Substitutions in a helical minibinder against an archaeal peptidase A2 domain

A tryptophan projected from one strand of the target, an archaeal peptidase A2 domain-containing protein, with aliphatic and acidic side chains nearby. A 72-residue minibinder was modelled against this surface. All structures and binding outcomes here were computed predictions, not experimental measurements.

Target sequence, possibly one domain of the protein: MVRISTDISLWIDRETRDLELEKKIPDLKPMIRLKSAILFTGKDVPDIAIIDTGAHISLIPFQTWEGLGADVIADHHTGGVVPGETMPVKVGYVKAMLLDEFGNESQEIRFLAYLALTNSVNLLLGVKDMLERFTLHIDFANDDAYLQEIR

Starting binder: MIEEAIEKILEDAEKDVKEILEKQGSKKLSPNQMVRLFLKRYDEKVEELGGFSAEEWNEFNERIKKIFKKAN

The two are predicted to dock like this:
């Protein structure tokens, strides 16, 4: 069987700084984040997301999912975000594709996400419905990373 | 400091958008072109700034998306 796989190039961002931490550790190099562009169905401008293999469920900031017609299925509260408070979220499904600067695109993906009620969160792509659709390849030594669709 | 750095980067991004639209006869930017412009301006300005704080990233990200939205 001959198969042509479309790999989605990921961005290894080595330039994010934590200025407060740098005061404590002067030789600390910038933080490293693995990022992807994502285009939510219904939008015409991509967003930039962090690939988070340590997250089960994706997290989407309010301004990102607002007005998309998300399939909201529950209200929920996540614990442990702010001392003395819980962070309210909605839980629902959205659709998006991943893309890169080279013209590669994934299929449209319907995935479960926490739909935040604040903009003070990062856009995180977790395992459920999203990252589990791919093989993740990371070569930090050569600054090369990509997602490959699993079939 | 955040405003000054972001303004310079965003001015360059806006010039890039105008140049591309003129070359392609006022057709809209594709999503892939937007990703490419985002990464180009991020990478070129990192050398000048030595990296982005979380605040600078958020400002850059919000402002450049508005530039793309306005263009399309």
């Amino acid at each position: 069987m001959v198969r042509i796989s479309t790999d989605i190039s990921l961005w290894i961002d080595r330039e994010t700084r934590d200025l407060e931490l740098e005061k404590k550790i002067p030789d600390l190099k910038p933080m490293i984040r693995l990022k992807s562009a994502i285009l939510f169905t219904g939008k015409d401008v991509p967003d930039i997301a962090i690939i988070d293999t340590g997250a089960h469920i994706s997290l989407i900031p309010f301004q990102t999912w607002e007005g998309l017609g998300a399939d909201v299925i529950a209200d929920h509260h996540t614990g442990g975000v702010v001392p003395g408070e819980t962070m309210p979220v909605k839980v629902g499904y959205v659709k998006a594709m991943l893309l890169d600067e080279f013209g590669n695109e994934s299929q449209e993906i319907r995935f479960l996400a926490y739909l935040a009620l604040t903009n003070s969160v990062n856009l995180l792509l977790g395992v459920k419905d999203m990252l589990e659709r791919f093989t993740l390849h990371i070569d930090f030594a050569n600054d090369d990373a990509y997602l490959q669709e699993i079939r | 400091m955040i405003e000054e750095a972001i303004e310079k980067i965003l001015e360059d991004a806006e010039k890039d958008v105008k140049e591309i639209l003129e070359k392609q006869g006022s057709k809209k930017l594709s999503p892939n072109q937007m990703v490419r412009l985002f990464l180009k301006r991020y990478d070129e300005k990192v050398e000048e700034l030595g990296g982005f704080s979380a605040e600078e990233w958020n400002e850059f990200n919000e402002r450049i998306k508005k530039i793309f939205k306005k263009a399309n």

Binder helix 2 lay over that tryptophan, target W11, and reached target A37, I48, L99 and E101. Helix 3 touched target V45 and D47, and the loop between these helices met target E15 and R17. Each round modified the running best. Below, residues belong to the binder unless assigned to the target.

Round 1 tested L39A+G51E. L39 had rested against target W11 and E101, while G51 grazed target E15 and R17. The modelled interface deteriorated. E51 formed a salt bridge with target R33, but A39 kept only target W11, and Y42, V46 and F52 lost their contacts with target E15. The new charge pair apparently did not repay those losses.

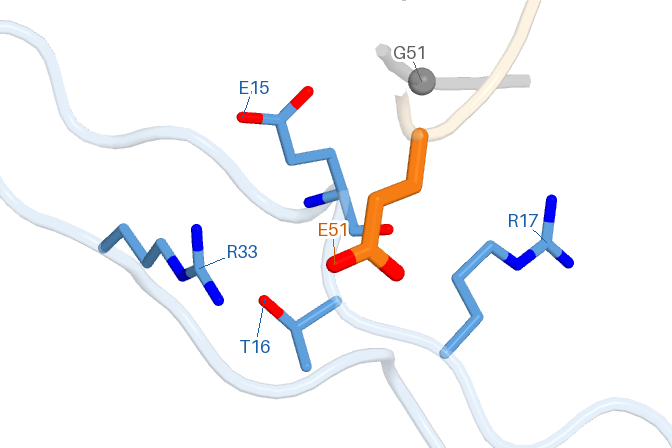
G51E near target E15, R17 and R33, with the old binder overlaid on the new pose (old side chain gray, new orange, target residues blue). These views use one predicted model apiece and draw its polar contacts as dashes; the discussion ignores those that don't recur across predictions.

In round 2, R36Y+N72Q replaced an arginine lying against target E101 and a terminal asparagine just within reach of target D44. The modelled interface improved, and this became the running best. The longer Q72 settled against target D44, whereas Y36 only brushed target E101. Added reach may have helped, but neither substitution was tested alone.

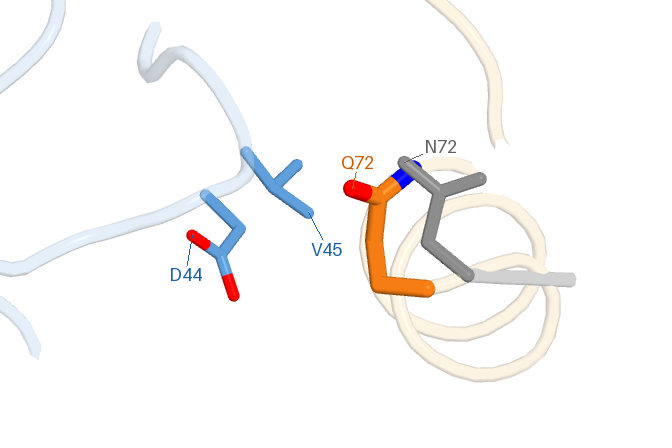
N72Q beside target D44 and V45.

Round 3 introduced G50Y+F52T into the loop, where G50 had hydrogen-bonded through its backbone to target R17, and F52 to the backbone of target E15 and R17. The pair was computed to be strongly unfavorable. Y50 met target L19, but T52 had no stable contact, the binder shifted, and Y42 lost its hydrogen bond to target D13. Side chains influence backbone shape, so the loop may have ceased to fit.

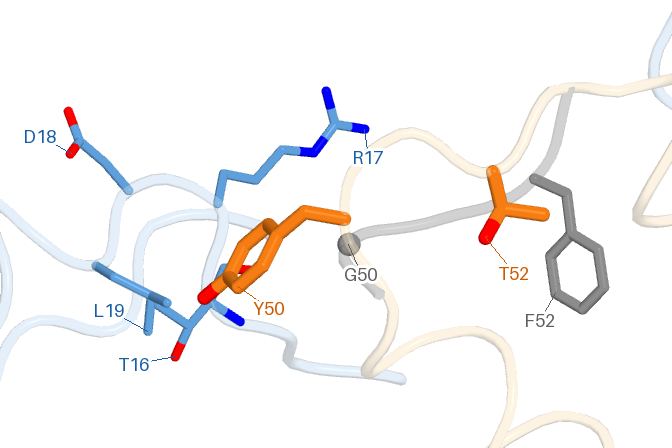
G50Y+F52T near target R17 and L19, with the old binder overlaid on the new pose.

F52N+E62F, in round 4, altered the same loop phenylalanine and a helix 3 glutamate hydrogen-bonded to target Q63. The modelled interface deteriorated sharply, leaving no reliable placement of the binder. Phenylalanine cannot make the glutamate's side-chain hydrogen bond, although the loop change could equally have been responsible.

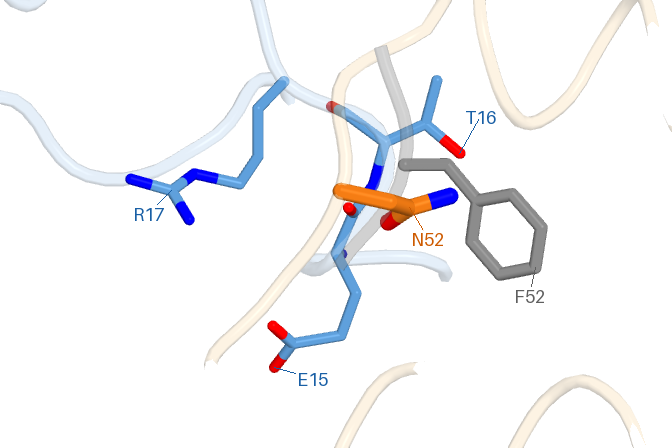
F52N, overlaid on the earlier pose, near target E15 and R17.

Round 5 combined W57D+Q72R. W57 had lain against target K35 and I48, and Q72 against target D44. The result was computed to be highly unfavorable, and the binding position became uncertain. Exchanging a broad ring for a small carboxylate plausibly removed nonpolar cover from target I48.

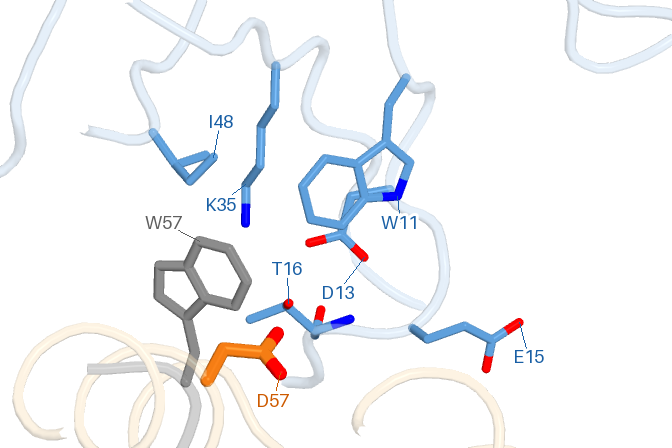
W57D, overlaid on the earlier pose, near target W11, K35 and I48.

Round 6 paired N32H+G50Y. N32 had touched target G103 and hydrogen-bonded to the backbone of target D100, while G50 held its backbone bond to target R17. A large deterioration followed, with no trustworthy modelled complex. Both rounds containing Y50 had now fared badly, suggesting that the loop suited glycine, though each included another substitution.

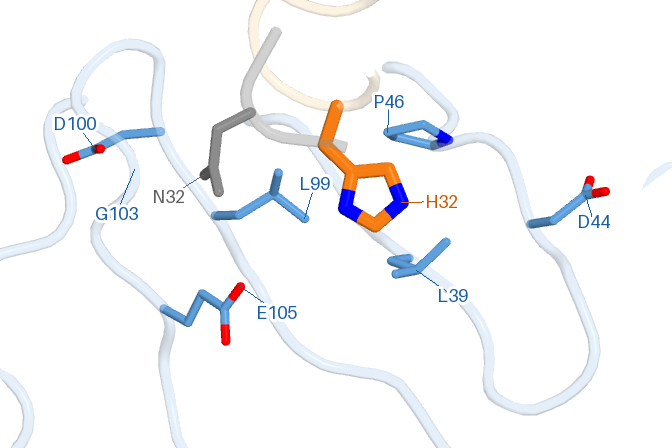
N32H near target L99, D100 and G103.

In round 7, Y42I+V46N+N61F+K65D changed the hydrogen-bond partner of target D13, a valine against target E15, an asparagine grazing target I48, and the lysine paired with target D47. The set was computed to be very unfavorable and gave no dependable pose. Isoleucine lacks the tyrosine hydroxyl, and D65 would put acid beside acid, either of which could have contributed.

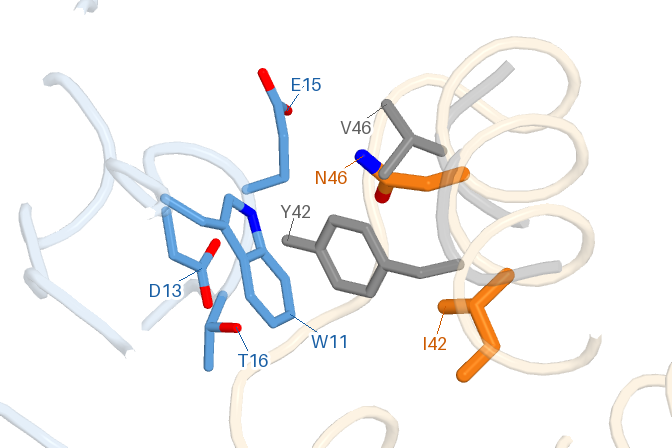
Y42I+V46N, overlaid on the earlier pose, near target W11, D13 and E15.

P31A+F52Y+K65Y+Q72M followed in round 8. The original residues had contacted target L39, the target E15 and R17 backbone, target V45 and D47, and target D44, respectively. The modelled interface deteriorated severely, and the binder could not be placed with confidence. Losing the charge that paired with target D47 was one possible cause among several.

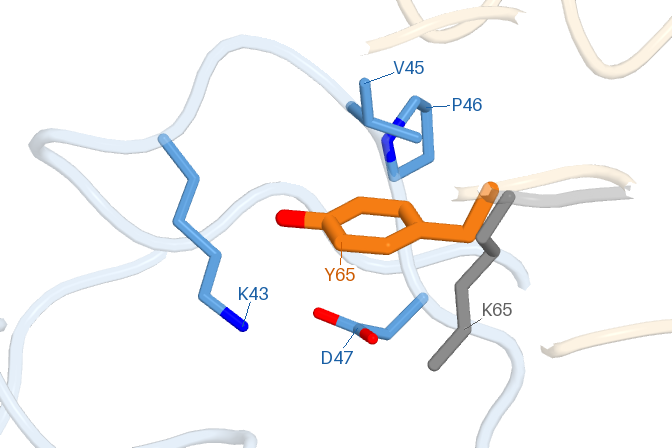
K65Y, overlaid on the earlier pose, near target V45 and D47.

Round 9 tested N32Q+Y36R+F38I+F52N. N32 and Y36 had bordered the target D100–G103 loop, F38 had covered target W11 and I48, and F52 had bonded to the target backbone. This combination was computed to be unfavorable. In a shifted pose, Q32 and R36 hydrogen-bonded to the backbone of target E101, but I38 kept only target I48 and N52 scarcely reached target E15. The polar gains seemingly fell short of the lost packing and loop bonds.

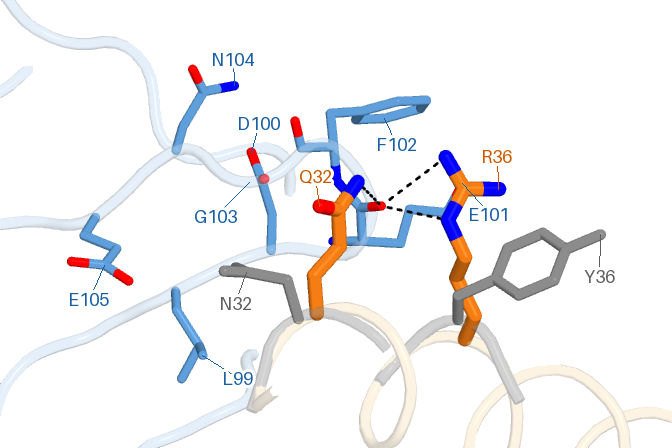
N32Q+Y36R beside target E101, F102 and G103.

Round 10 made F52H+N58D, changing the backbone-bonded loop residue and an asparagine at the margin of target N122. The modelled interface deteriorated greatly, with no credible pose. Histidine is more polar than phenylalanine and aspartate adds charge, but the contacts could not show which mattered.

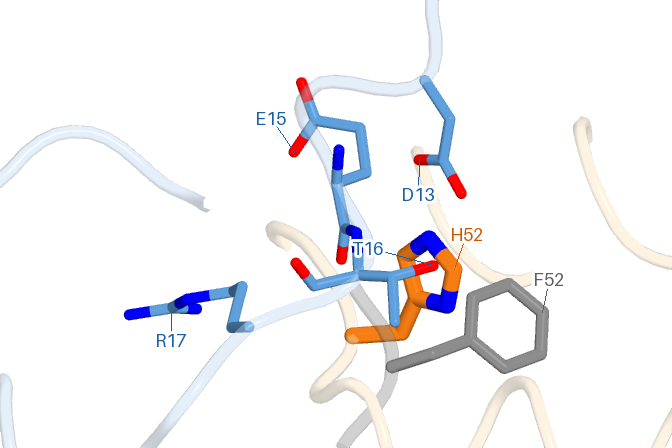
F52H, overlaid on the earlier pose, near target E15 and R17.

In round 11, V46F+N61Y+F68K+K69Y enlarged residues touching target E15 and grazing target I48, and replaced two that lay against target V45. These substitutions were computed to be strongly unfavorable, leaving the pose unresolved. Crowding by the new rings, or lost nonpolar contact with target V45, might have been responsible.

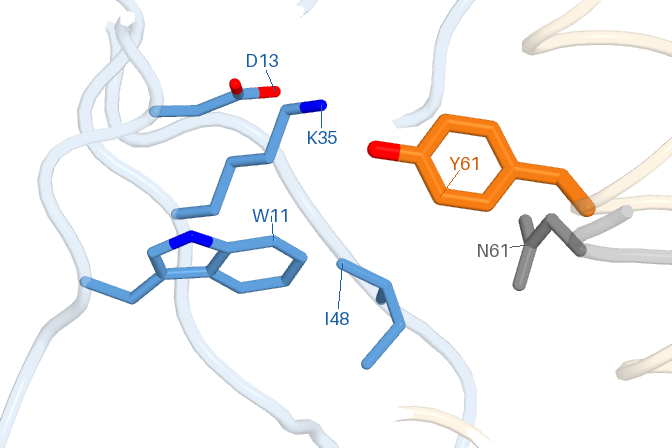
N61Y, overlaid on the earlier pose, near target K35 and I48.

Round 12 applied S53P+A54G at the entry to helix 3, where S53 skimmed target R17 and A54 had no persistent contact. The modelled interface deteriorated markedly, and no reliable pose emerged. Such sparse contacts did not explain this; proline's rigidity and glycine's flexibility may have disturbed the start of the helix.

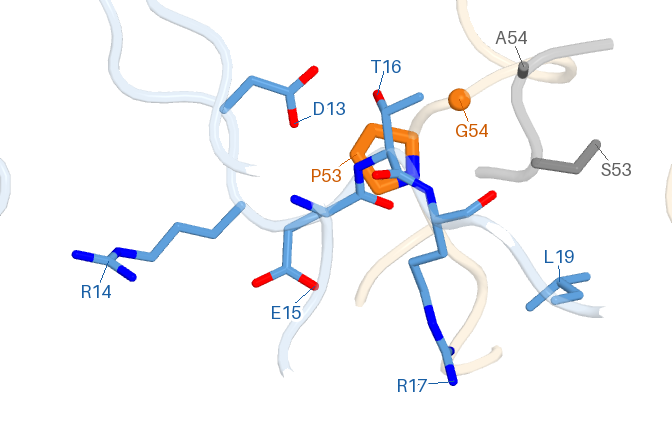
S53P+A54G, overlaid on the earlier pose, near target E15, R17 and L19.

Round 13 brought A13L+P31K+L39F+V46E. A13, in helix 1, had no steady contact, P31 touched target L39, binder L39 touched target W11 and E101, and V46 touched target E15. The set was computed to be favorable and became the running best. K31 lay along target L39, M97 and L99 and formed a salt bridge with target E105, while F39 packed against target W11 and I48. E46 met target R14 but sat near the like-charged target D13, and L13 stayed off the interface.

The binder also shifted, losing the Y42 bond to target D13 and the backbone-to-backbone bond between F52 and target E15, while N32 gained a hydrogen bond to the backbone of target E101. Lysine's nonpolar stem and charged tip, and the broader ring at 39, plausibly suited their surroundings, although no single substitution could be credited.

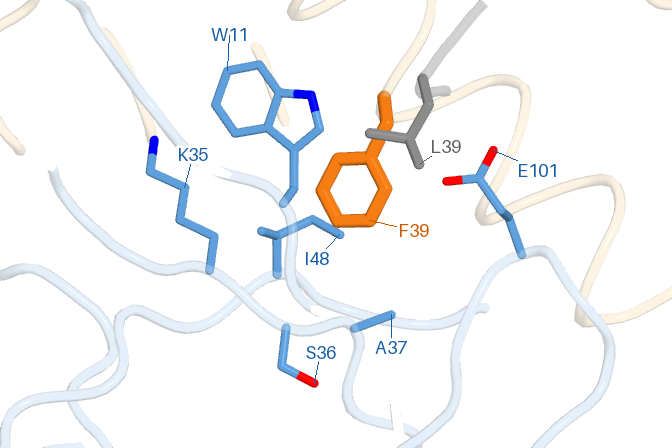
L39F beside target W11, I48 and E101.

V35S+Y36N+F38Y+F39Y, in round 14, changed the face of helix 2. V35 had contacted target A37 and L99–E101, Y36 target E101, F38 target P46 and I48, and F39 target W11 and I48. The modelled interface deteriorated substantially. S35, N36 and Y38 each hydrogen-bonded to the target backbone, but S35 lost target A37 and Y39 lost target I48. Polar groups appeared to be a poor exchange for nonpolar packing here.

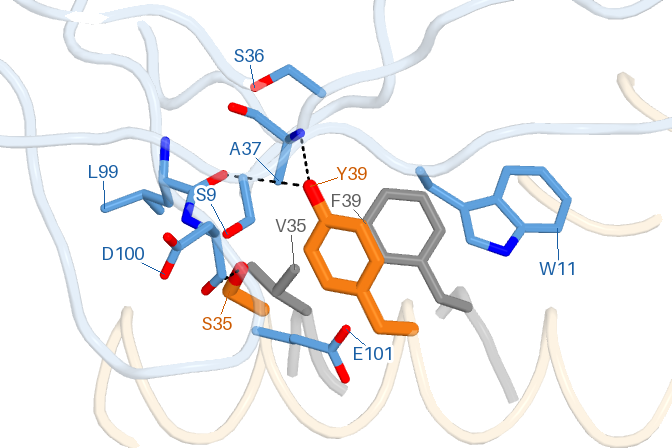
V35S+F39Y near target W11, A37, L99 and E101.

Round 15 tested N32K+V35K+Y36R+N58H. The first three positions had all touched target E101, and N58 by now hydrogen-bonded to the backbone of target N119 and V121. The outcome was computed to be highly unfavorable, with no convincing placement. Despite the nearby acids, a lysine at 35 may have been too long and too charged for the space beside target A37 and L99.

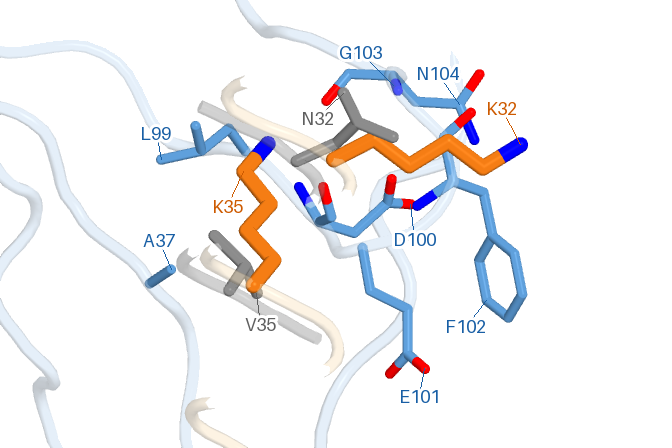
N32K+V35K, overlaid on the earlier pose, near target A37, L99 and E101.

In round 16, F39L+N58R restored leucine where the ring had met target W11 and I48, and replaced the asparagine bonded to target N119 and V121. The modelled interface deteriorated steeply. L39 touched target W11 and E101 but not I48. R58 kept the bond to target N119 and touched S120, but lost the bond to V121. This was consistent with a preference for phenylalanine at 39, without isolating it.

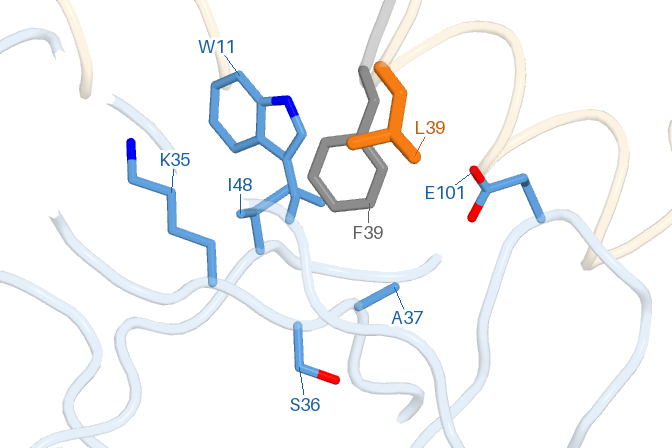
F39L beside target W11, I48 and E101.

Round 17 introduced D43N+G51V+K65W+K69L. D43 had hydrogen-bonded to target W11, K65 had paired with target D47, and G51 and K69 had grazed target E15 and V45, respectively. The combination was computed to be very unfavorable. N43 kept its bond, V51 and L69 made closer contact, and W65 spread across target V45–I48. However, the salt bridge disappeared and N32 lost target E101, losses that may have outweighed the added packing.

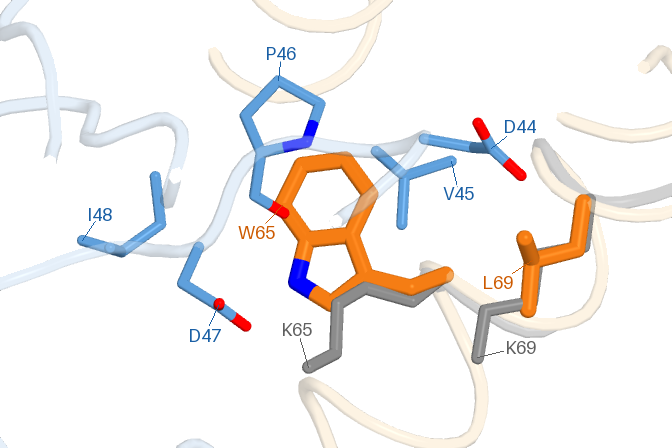
K65W+K69L beside target V45, P46 and D47.

G50N+F52Y+E55K+E62H made up round 18. G50 had grazed target E15, F52 retained a backbone hydrogen bond to it, E55 skirted target N119 and S120, and E62 touched target Q63 near the like-charged D47. The modelled interface deteriorated. N50 bonded to the backbone of target T16 and K55 met target S120, but H62 scarcely reached target Q63 and Y52 lost contact. K45 and W57 both lost their bonds to target E15, suggesting that the loop helped position its neighbors.

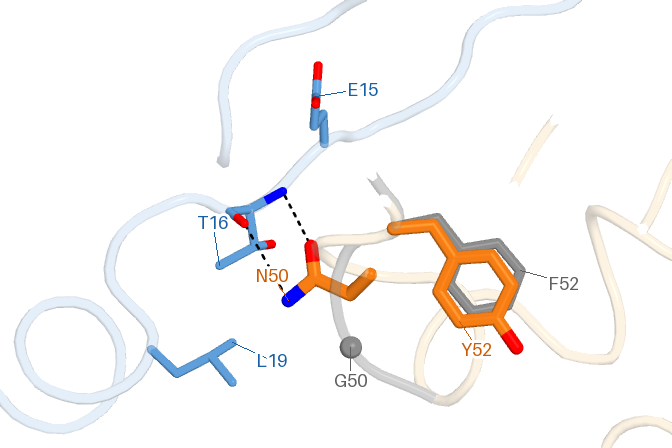
G50N+F52Y near target E15 and T16.

Round 19 tested F38W+F52K+A54V+F68I. F38 had lain on target P46 and I48, F52 had bonded to target E15, A54 had touched target V121 and N122, and F68 target V45. The set was computed to be strongly unfavorable. W38 added target D47, V54 added target S120, and I68 kept target V45. Yet K52 made no stable contact, and K45 and W57 again lost their bonds to target E15, a likely cost.

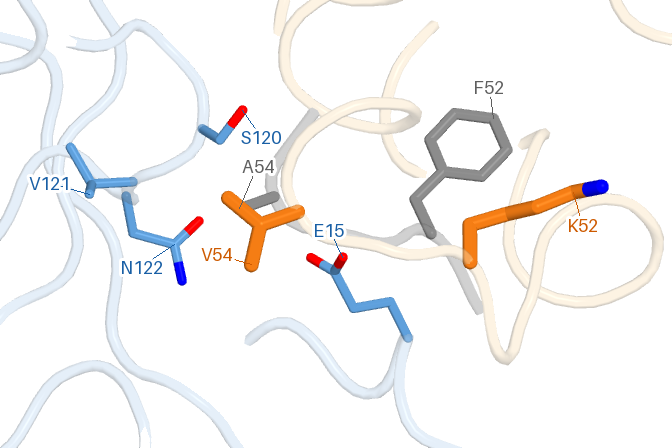
F52K+A54V near target E15, S120, V121 and N122.

The best design overall came from round 13 and carried A13L+P31K+R36Y+L39F+V46E+N72Q. Its modelled interface was predicted with confidence and was greatly improved over the start.

Final binder: MIEEAIEKILEDLEKDVKEILEKQGSKKLSKNQMVYLFFKRYDEKEEELGGFSAEEWNEFNERIKKIFKKAQ

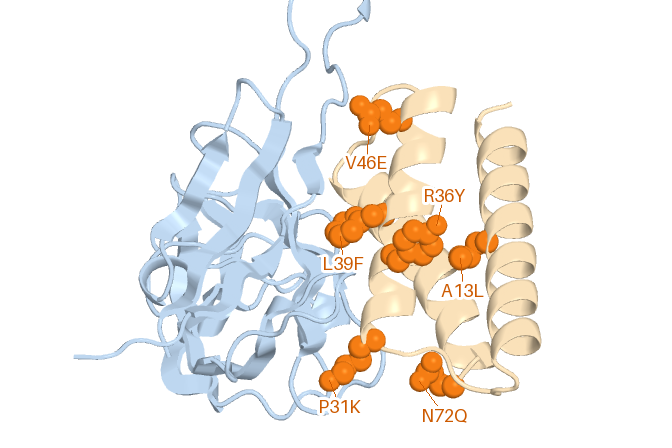
The final complex, with the target pale blue, the binder pale orange and side chains that differ from the start as orange spheres.

The predictions favored a nonpolar center on helix 2: compact V35 against target A37 and L99, M34 against target V45 and P46, and aromatic F38, F39 and Y42 over target P46, I48 and W11. Around it, they favored lysines at 31, 45 and 65 opposite target E105, E15 and D47, asparagines at 32 and 58 bonding to the target backbone, and D43 bonding to target W11. Y36 lay against target E101, F68 covered target V45, and F52 and W57 held target E15.

The predictions argued against smaller or more polar residues at 35 and 39, loss of the lysine at 65, and changes to loop residues 50–53. Every variant replacing F52 fared worse, even though its hydrogen bonds used the backbone. Because substitutions always came in groups, these preferences remain inferences, but new contacts repeatedly failed to improve the modelled interface when existing ones were lost.